Substitutions in a nanobody against a phospholipase C gamma-1 SH2 domain

The starting design is a 122-residue nanobody that sits with all three CDR loops against an SH2 domain of human phospholipase C gamma-1. Every structure described here, and every gain, loss or tie in binding, is a computational estimate rather than a measurement.

Target: WYHASLTRAQAEHMLMRVPRDGAFLVRKRNEPNSYAISFRAEGKIKHCRVQQEGQTVMLGNSEFDSLVDLISYYEKHPLYRKMKLRYPI

Starting nanobody: EVQVVESGGGLVQPGGSLRLSCAASGFTSNSIIIEIGWYRQAPGNQHERVAIIDDAGDTEYPDSVKGRFTISRDNAKNTGYLQMNSLKSEDTAVYYCATDILRRGRGLYEYWGQGTQVTVSS

A model of the two together, with the target as the first chain:
Amino acid sequence: WYHASLTRAQAEHMLMRVPRDGAFLVRKRNEPNSYAISFRAEGKIKHCRVQQEGQTVMLGNSEFDSLVDLISYYEKHPLYRKMKLRYPI
Amino acid sequence: EVQVVESGGGLVQPGGSLRLSCAASGFTSNSIIIEIGWYRQAPGNQHERVAIIDDAGDTEYPDSVKGRFTISRDNAKNTGYLQMNSLKSEDTAVYYCATDILRRGRGLYEYWGQGTQVTVSS
Repeated sequence: WYHASLTRAQAEHMLMRVPRDGAFLVRKRNEPNSYAISFRAEGKIKHCRVQQEGQTVMLGNSEFDSLVDLISYYEKHPLYRKMKLRYPI
Repeated sequence: EVQVVESGGGLVQPGGSLRLSCAASGFTSNSIIIEIGWYRQAPGNQHERVAIIDDAGDTEYPDSVKGRFTISRDNAKNTGYLQMNSLKSEDTAVYYCATDILRRGRGLYEYWGQGTQVTVSS
């Protein structure tokens, strides 16, 4: 699910071809220590920025020990309304 | 209760300018506006996205408005702005603000305003 060289527009194109809510990927952003989760929910493509802060990662005000831990959390807990991350691409 | 309210619409002559505002309220201090987007809809058409800005300040525009429209945000006021310059008659539409708000313990939610009319006519 990790993409080191994928733009927002490219992520939208990839996810639009997967007609399943919960389809997701993680991409590296141009800003240092910055990533985004791109996902499909309710037929729309949504994006959340993830910032590396030292040895942890932040999504909004929520802190996680790693990207892997953050993704694992949202595979078990809803990220967007009732939707969990389900289908890595 | 989360509310999103647009303002600043009106009637303007071609070549003129307008500044739209999008104020978000009714959420806790633990919530973050992840993205603000402006959309427009003319009668008989689908919504068109005309600008987005994320929480890092990165922006995107379609070619139809690039160079003429500028989105910005003031995080202290939970407010987004759309500066529209060099307006054309084809810019006539209802403009909607949509916000993606990450609410601690509840996840990400999308909220839309009621829309504000922009009319470009000589």

Numbering runs sequentially along each chain, without an antibody scheme. Much of the interface pairs binder acids with target bases: Glu35 and Glu60 with Arg8, Asp54 and Asp58 with Arg29, Asp55 with Arg49, Asp100 with Lys46, and Glu110 with Lys44 and Lys46. In CDR3, Leu108 rests against target Tyr80 and makes main-chain hydrogen bonds to target Leu79 and Arg81.

We begin with Asn30 to Asp, Glu35 to Asp, Asp55 to His and Arg104 to Gly, and predicted binding worsens. The original acids form salt bridges to target Arg8 and Arg49, while the other two residues contact target Asn61. Shortening one acid and removing another may weaken those bridges, but the variant has no reliable pose to check.

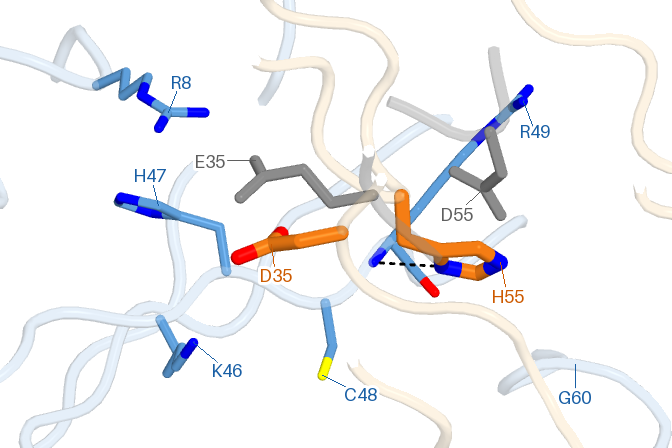
Asp55 to His and Glu35 to Asp, with old side chains gray, new ones orange, and target residues including Arg8 and Arg49 blue. In every panel, a dashed line is a polar contact in that particular model; the text goes by what most predictions agree on, which may be fewer bonds.

Modelling Ile32 to Val with Arg104 to Pro suggests essentially unchanged binding, so the starting design stays. In CDR1, valine still lies against target Gly60 and Asn61, while proline gives up the arginine's contact with Asn61. Binder Ile34 gains packing on target Cys48 as binder Asp55 and Asp100 lose some of theirs, perhaps an even trade.

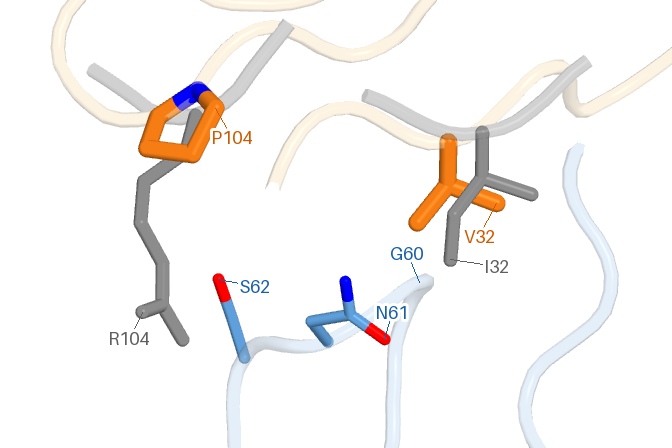
Ile32 to Val and Arg104 to Pro beside target Gly60, Asn61 and Ser62.

The variant with Ala56 to Tyr and Tyr109 to Gln is predicted to perform on par with the starting design and is not kept. The old residues lean on target Arg49 and Arg81, respectively. The new ones cannot be placed with confidence, leaving the tie unexplained.

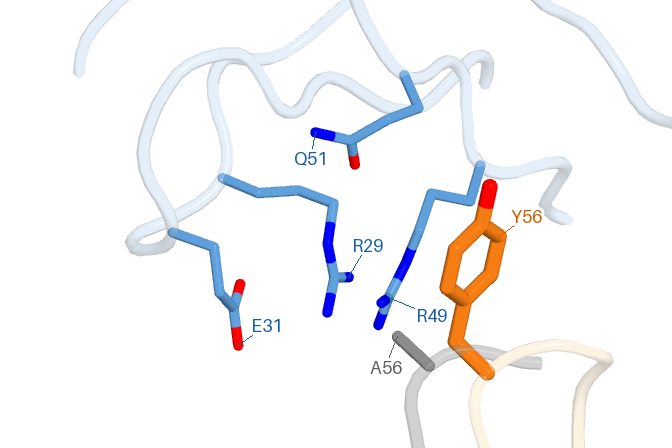
Ala56 to Tyr near target Arg29, Glu31, Arg49 and Gln51.

Next come Ile32 to Leu, Asp55 to Gln, Arg106 to Tyr and Leu108 to Met, and computed binding holds about level. Glutamine lacks the charge that pairs with target Arg49, positions 32 and 108 remain hydrophobic, and binder Arg106 only grazes target Arg81 to begin with. The pose is too uncertain to reveal any compensation, and the starting design stands.

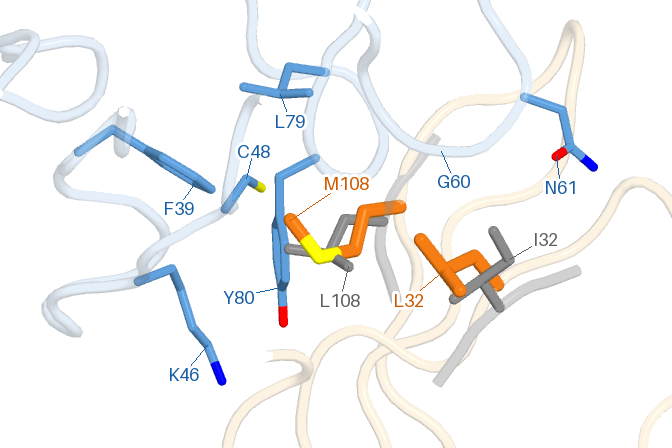
Leu108 to Met and Ile32 to Leu, with target Phe39, Gly60, Asn61, Leu79 and Tyr80.

Evaluating Asp58 to Glu with Leu108 to Ile suggests better predicted binding. In CDR2, the longer acid keeps the salt bridge to target Arg29. Isoleucine preserves the main-chain hydrogen bonds and extends its packing from target Tyr80 to Phe39, Cys48 and Leu79, while binder Ile34 also meets Cys48. A fuller fit to this hydrophobic patch is a plausible cause, though neither substitution is tested alone. Both are carried forward.

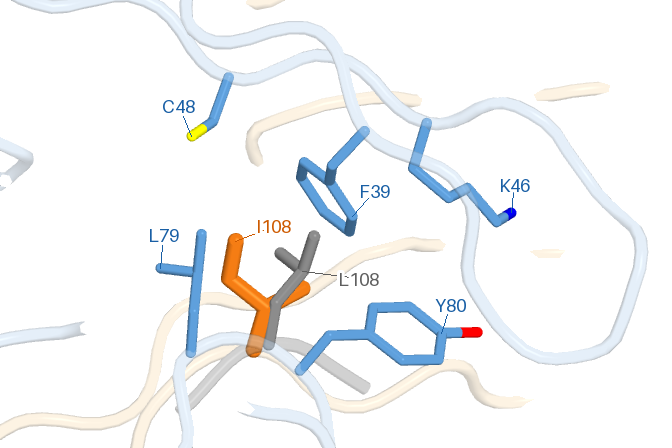
Leu108 to Ile among target Phe39, Cys48, Leu79 and Tyr80.

With Asp54 to Tyr and Asp55 to Glu, the nanobody is expected to perform far worse than the best design so far. These neighbouring aspartates bridge to target Arg29 and Arg49. No dependable pose emerges, but removing one charge and displacing the next could disturb both pairings.

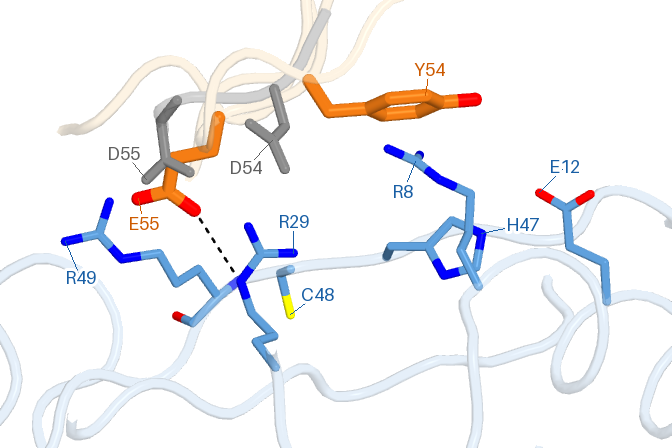
Asp54 to Tyr and Asp55 to Glu near target Arg8, Arg29 and Arg49.

For Ala56 to Gln, Glu58 to Trp, Glu60 to Asn and Tyr109 to Ala, the computed consequence is a large loss of binding. The set removes acids paired with target Arg29 and Arg8, along with the ring lying on target Arg81. Lost charge pairing is a reasonable suspect, although the new contacts cannot be established.

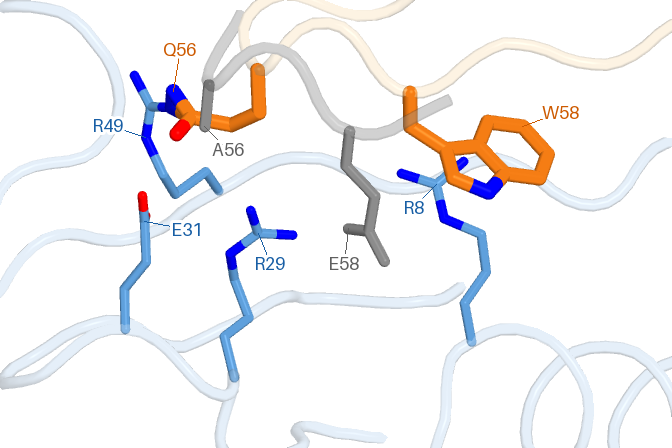
Ala56 to Gln and Glu58 to Trp, with target Arg8, Arg29, Glu31 and Arg49.

Modelling Ile32 to Phe with Asp55 to His points to poorer binding. Phenylalanine covers target Gly60 and Asn61, where isoleucine now reaches only Gly60, but histidine loses the hold on target Arg49. Binder Asp54 picks up that arginine, while binder Glu35 loses its bridge to target Arg8 and binder Asn30 its hydrogen bond to target Asn61. The rearrangement seems to cost more than it returns.

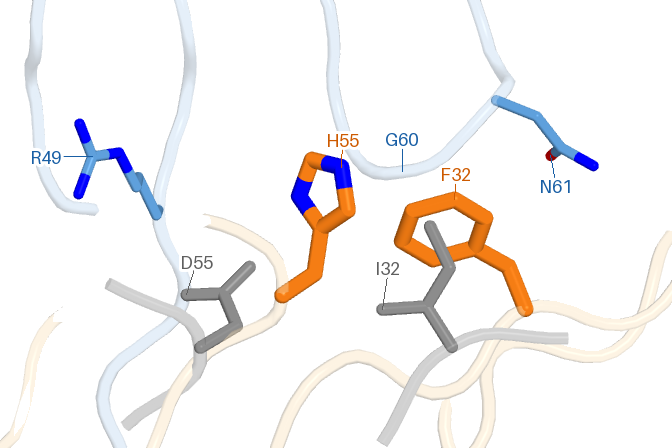
Ile32 to Phe and Asp55 to His beside target Arg49, Gly60 and Asn61.

The variant with Ile32 to Tyr and Asp100 to Leu is predicted to outperform the best design so far, and replaces it. Tyrosine adds target Asn61 to the contact with Gly60. Leucine surrenders the salt bridge to target Lys46 and only brushes His47 and Tyr80. An unfavourable approach between binder Glu60 and target Glu12 disappears, but so does the hydrogen bond from binder Asn30, so the contacts do not clearly explain the gain.

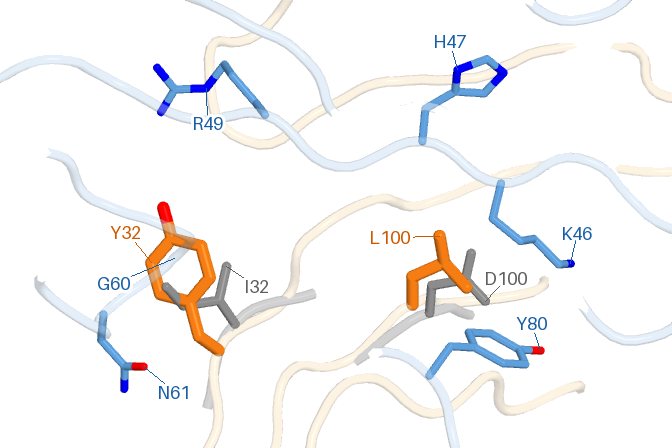
Ile32 to Tyr and Asp100 to Leu, with target Lys46, His47, Gly60, Asn61 and Tyr80.

Turning to Tyr32 to Thr with Arg106 to Tyr, predicted binding falls. Threonine scarcely reaches target Asn61, where the ring covered both it and Gly60. Position 106 goes from glancing contact with target Pro78 and Arg81 to nothing persistent, and binder Ile34 leaves target Cys48. Thinner CDR1 packing may be responsible.

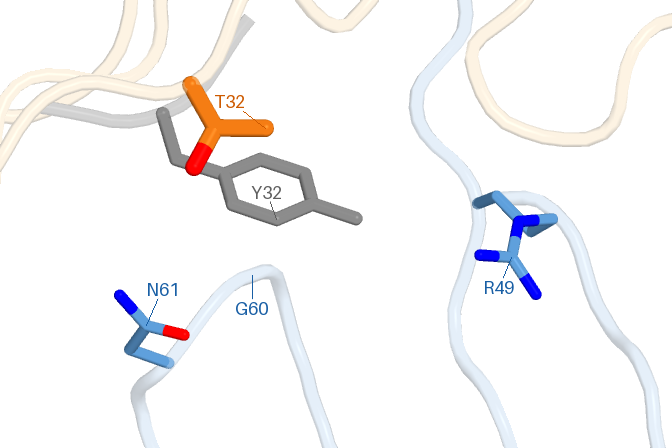
Tyr32 to Thr near target Arg49, Gly60 and Asn61.

Calculations on Ala56 to Tyr with Glu60 to Asp suggest much poorer binding. Tyrosine keeps contact with target Arg49 and adds packing on Gln51 and a hydrogen bond to Glu53. However, the salt bridge to that arginine passes from binder Asp55 to Asp54, and the shorter Asp60 touches target Arg8 without bridging to it. Since Tyr56 appeared earlier in a neutral variant, suspicion leans toward the shortened acid, though the backgrounds differ.

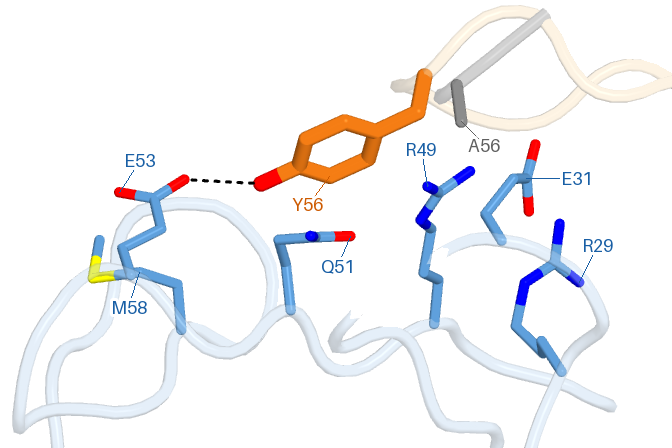
Ala56 to Tyr, with target Arg49, Gln51 and Glu53.

Combining Asn30 to Ser, Tyr32 to Val, Ala56 to Gly and Leu100 to Asp gives a variant predicted to do better than the best design so far. Serine turns a marginal contact with target Asn61 into a backbone hydrogen bond, and aspartate restores the bridge to target Lys46. Valine retains only target Gly60, and glycine largely lets go of target Arg49. The recovered polar contacts may outweigh the lost packing, and all four substitutions go forward together.

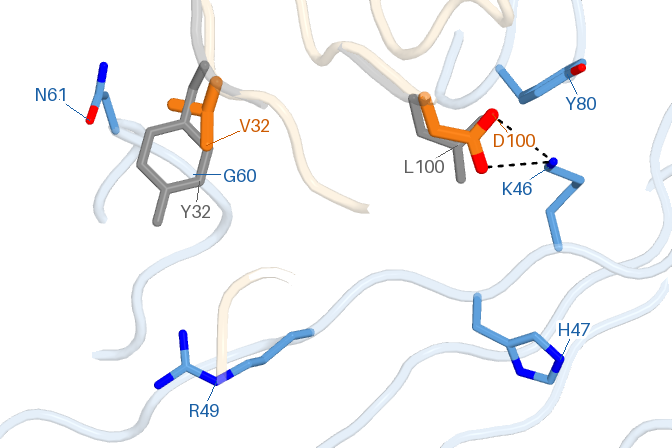
Tyr32 to Val and Leu100 to Asp beside target Lys46, Gly60 and Asn61.

Then come Val32 to Leu, Asp55 to Gln, Arg106 to Asp and Ile108 to Val, and computed binding drops sharply. The charge facing target Arg49 goes, and the side chain against target Cys48, Leu79 and Tyr80 shrinks. Leu32 and Gln55 were tolerated in an earlier combination, which hints at the CDR3 changes, but there is no trustworthy pose to confirm it.

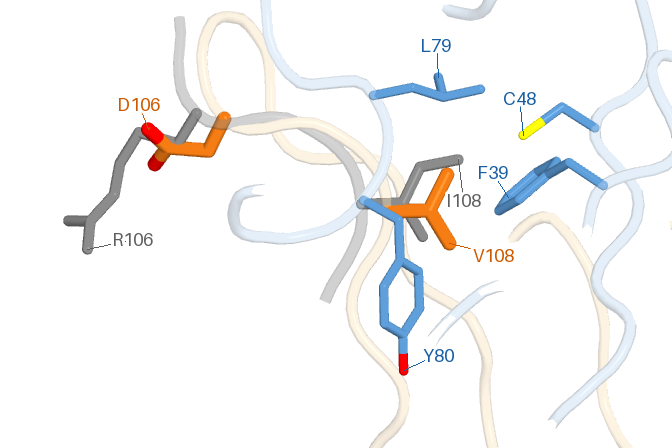
Ile108 to Val and Arg106 to Asp, with target Phe39, Cys48, Leu79 and Tyr80.

Modelling Ser30 to Thr, Gly56 to Gln, Glu58 to Tyr and Asp100 to Glu indicates far weaker binding. These changes involve the hydrogen bond to target Asn61 and the bridges to target Arg29 and Lys46, and the resulting geometry is uncertain. Both variants combining Gln56 with an aromatic at 58 fare badly, possibly through crowding or lost charge.

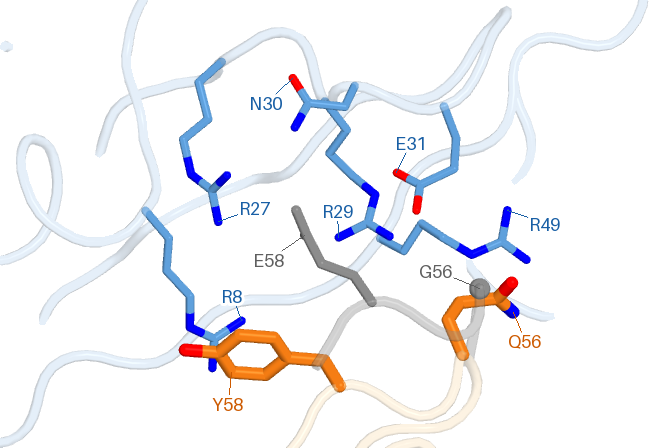
Glu58 to Tyr and Gly56 to Gln near target Arg27, Arg29, Glu31 and Arg49.

The variant with Glu35 to Asp and Ile108 to Thr is predicted to fall far below the best design so far. Aspartate still bridges to target Arg8. Threonine keeps the main-chain hydrogen bonds and adds another to the backbone of target Leu79, but loses packing on Cys48 and Leu79, retaining only Tyr80. A polar contact appears a poor exchange for hydrophobic coverage here, although the shorter acid may contribute.

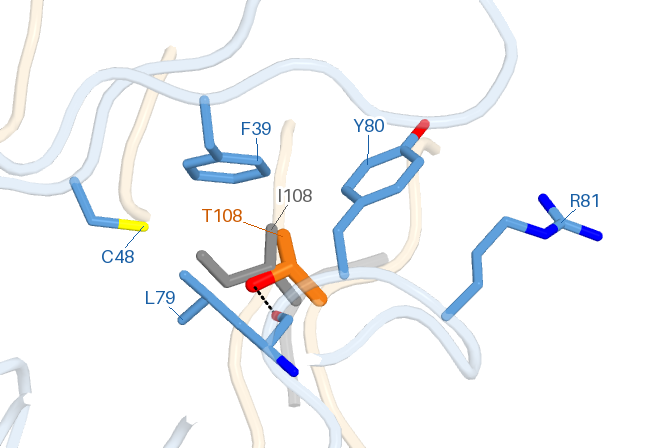
Ile108 to Thr among target Phe39, Cys48, Leu79, Tyr80 and Arg81.

For Ile108 to Tyr with Tyr109 to Glu, predicted binding worsens greatly. Tyrosine may be too bulky for the patch around target Cys48 and Leu79, and glutamate, despite its complementary charge, removes the ring resting on target Arg81. With no well-defined pose, both explanations remain conjecture.

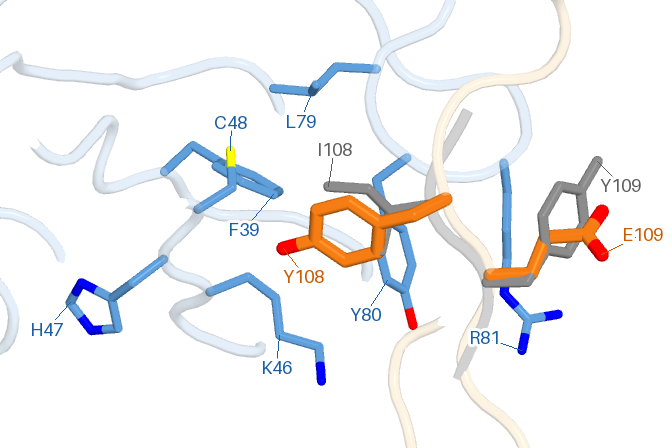
Ile108 to Tyr and Tyr109 to Glu, with target Phe39, Cys48, Leu79, Tyr80 and Arg81.

The best design overall differs from the start by Asn30 to Ser, Ile32 to Val, Ala56 to Gly, Asp58 to Glu and Leu108 to Ile. It is predicted to bind far better than the starting nanobody, with moderate confidence in the modelled interface.

Final nanobody: EVQVVESGGGLVQPGGSLRLSCAASGFTSSSVIIEIGWYRQAPGNQHERVAIIDDGGETEYPDSVKGRFTISRDNAKNTGYLQMNSLKSEDTAVYYCATDILRRGRGIYEYWGQGTQVTVSS

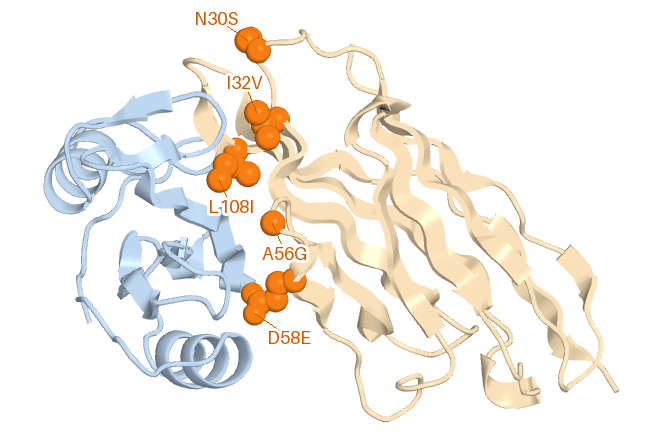
The final complex, with the target pale blue, the binder pale orange and side chains that differ from the start as orange spheres.

For this target, the predictions favor an acidic binder face matched to its basic residues: Glu35 and Glu60 for target Arg8, Asp54 and Glu58 for target Arg29, Asp55 for target Arg49, and Glu110 for target Lys44 and Lys46. Binder Asp100 also pairs with Lys46, though one improved variant does without it. They also favor isoleucine at binder position 108, covering target Cys48, Leu79 and Tyr80 while its backbone bonds to Leu79 and Arg81. Around these, the binder offers a backbone hydrogen bond at 30, a side chain at 32 that packs against target Gly60, a small residue at 56 and tyrosine at 109.

The predictions argue against aromatics in place of the acids at binder positions 54 and 58, histidine at 55, shorter acids at 35 and 60, and a smaller, polar or aromatic residue at 108. Because every variant carries several substitutions, each of these preferences is inferred from combinations.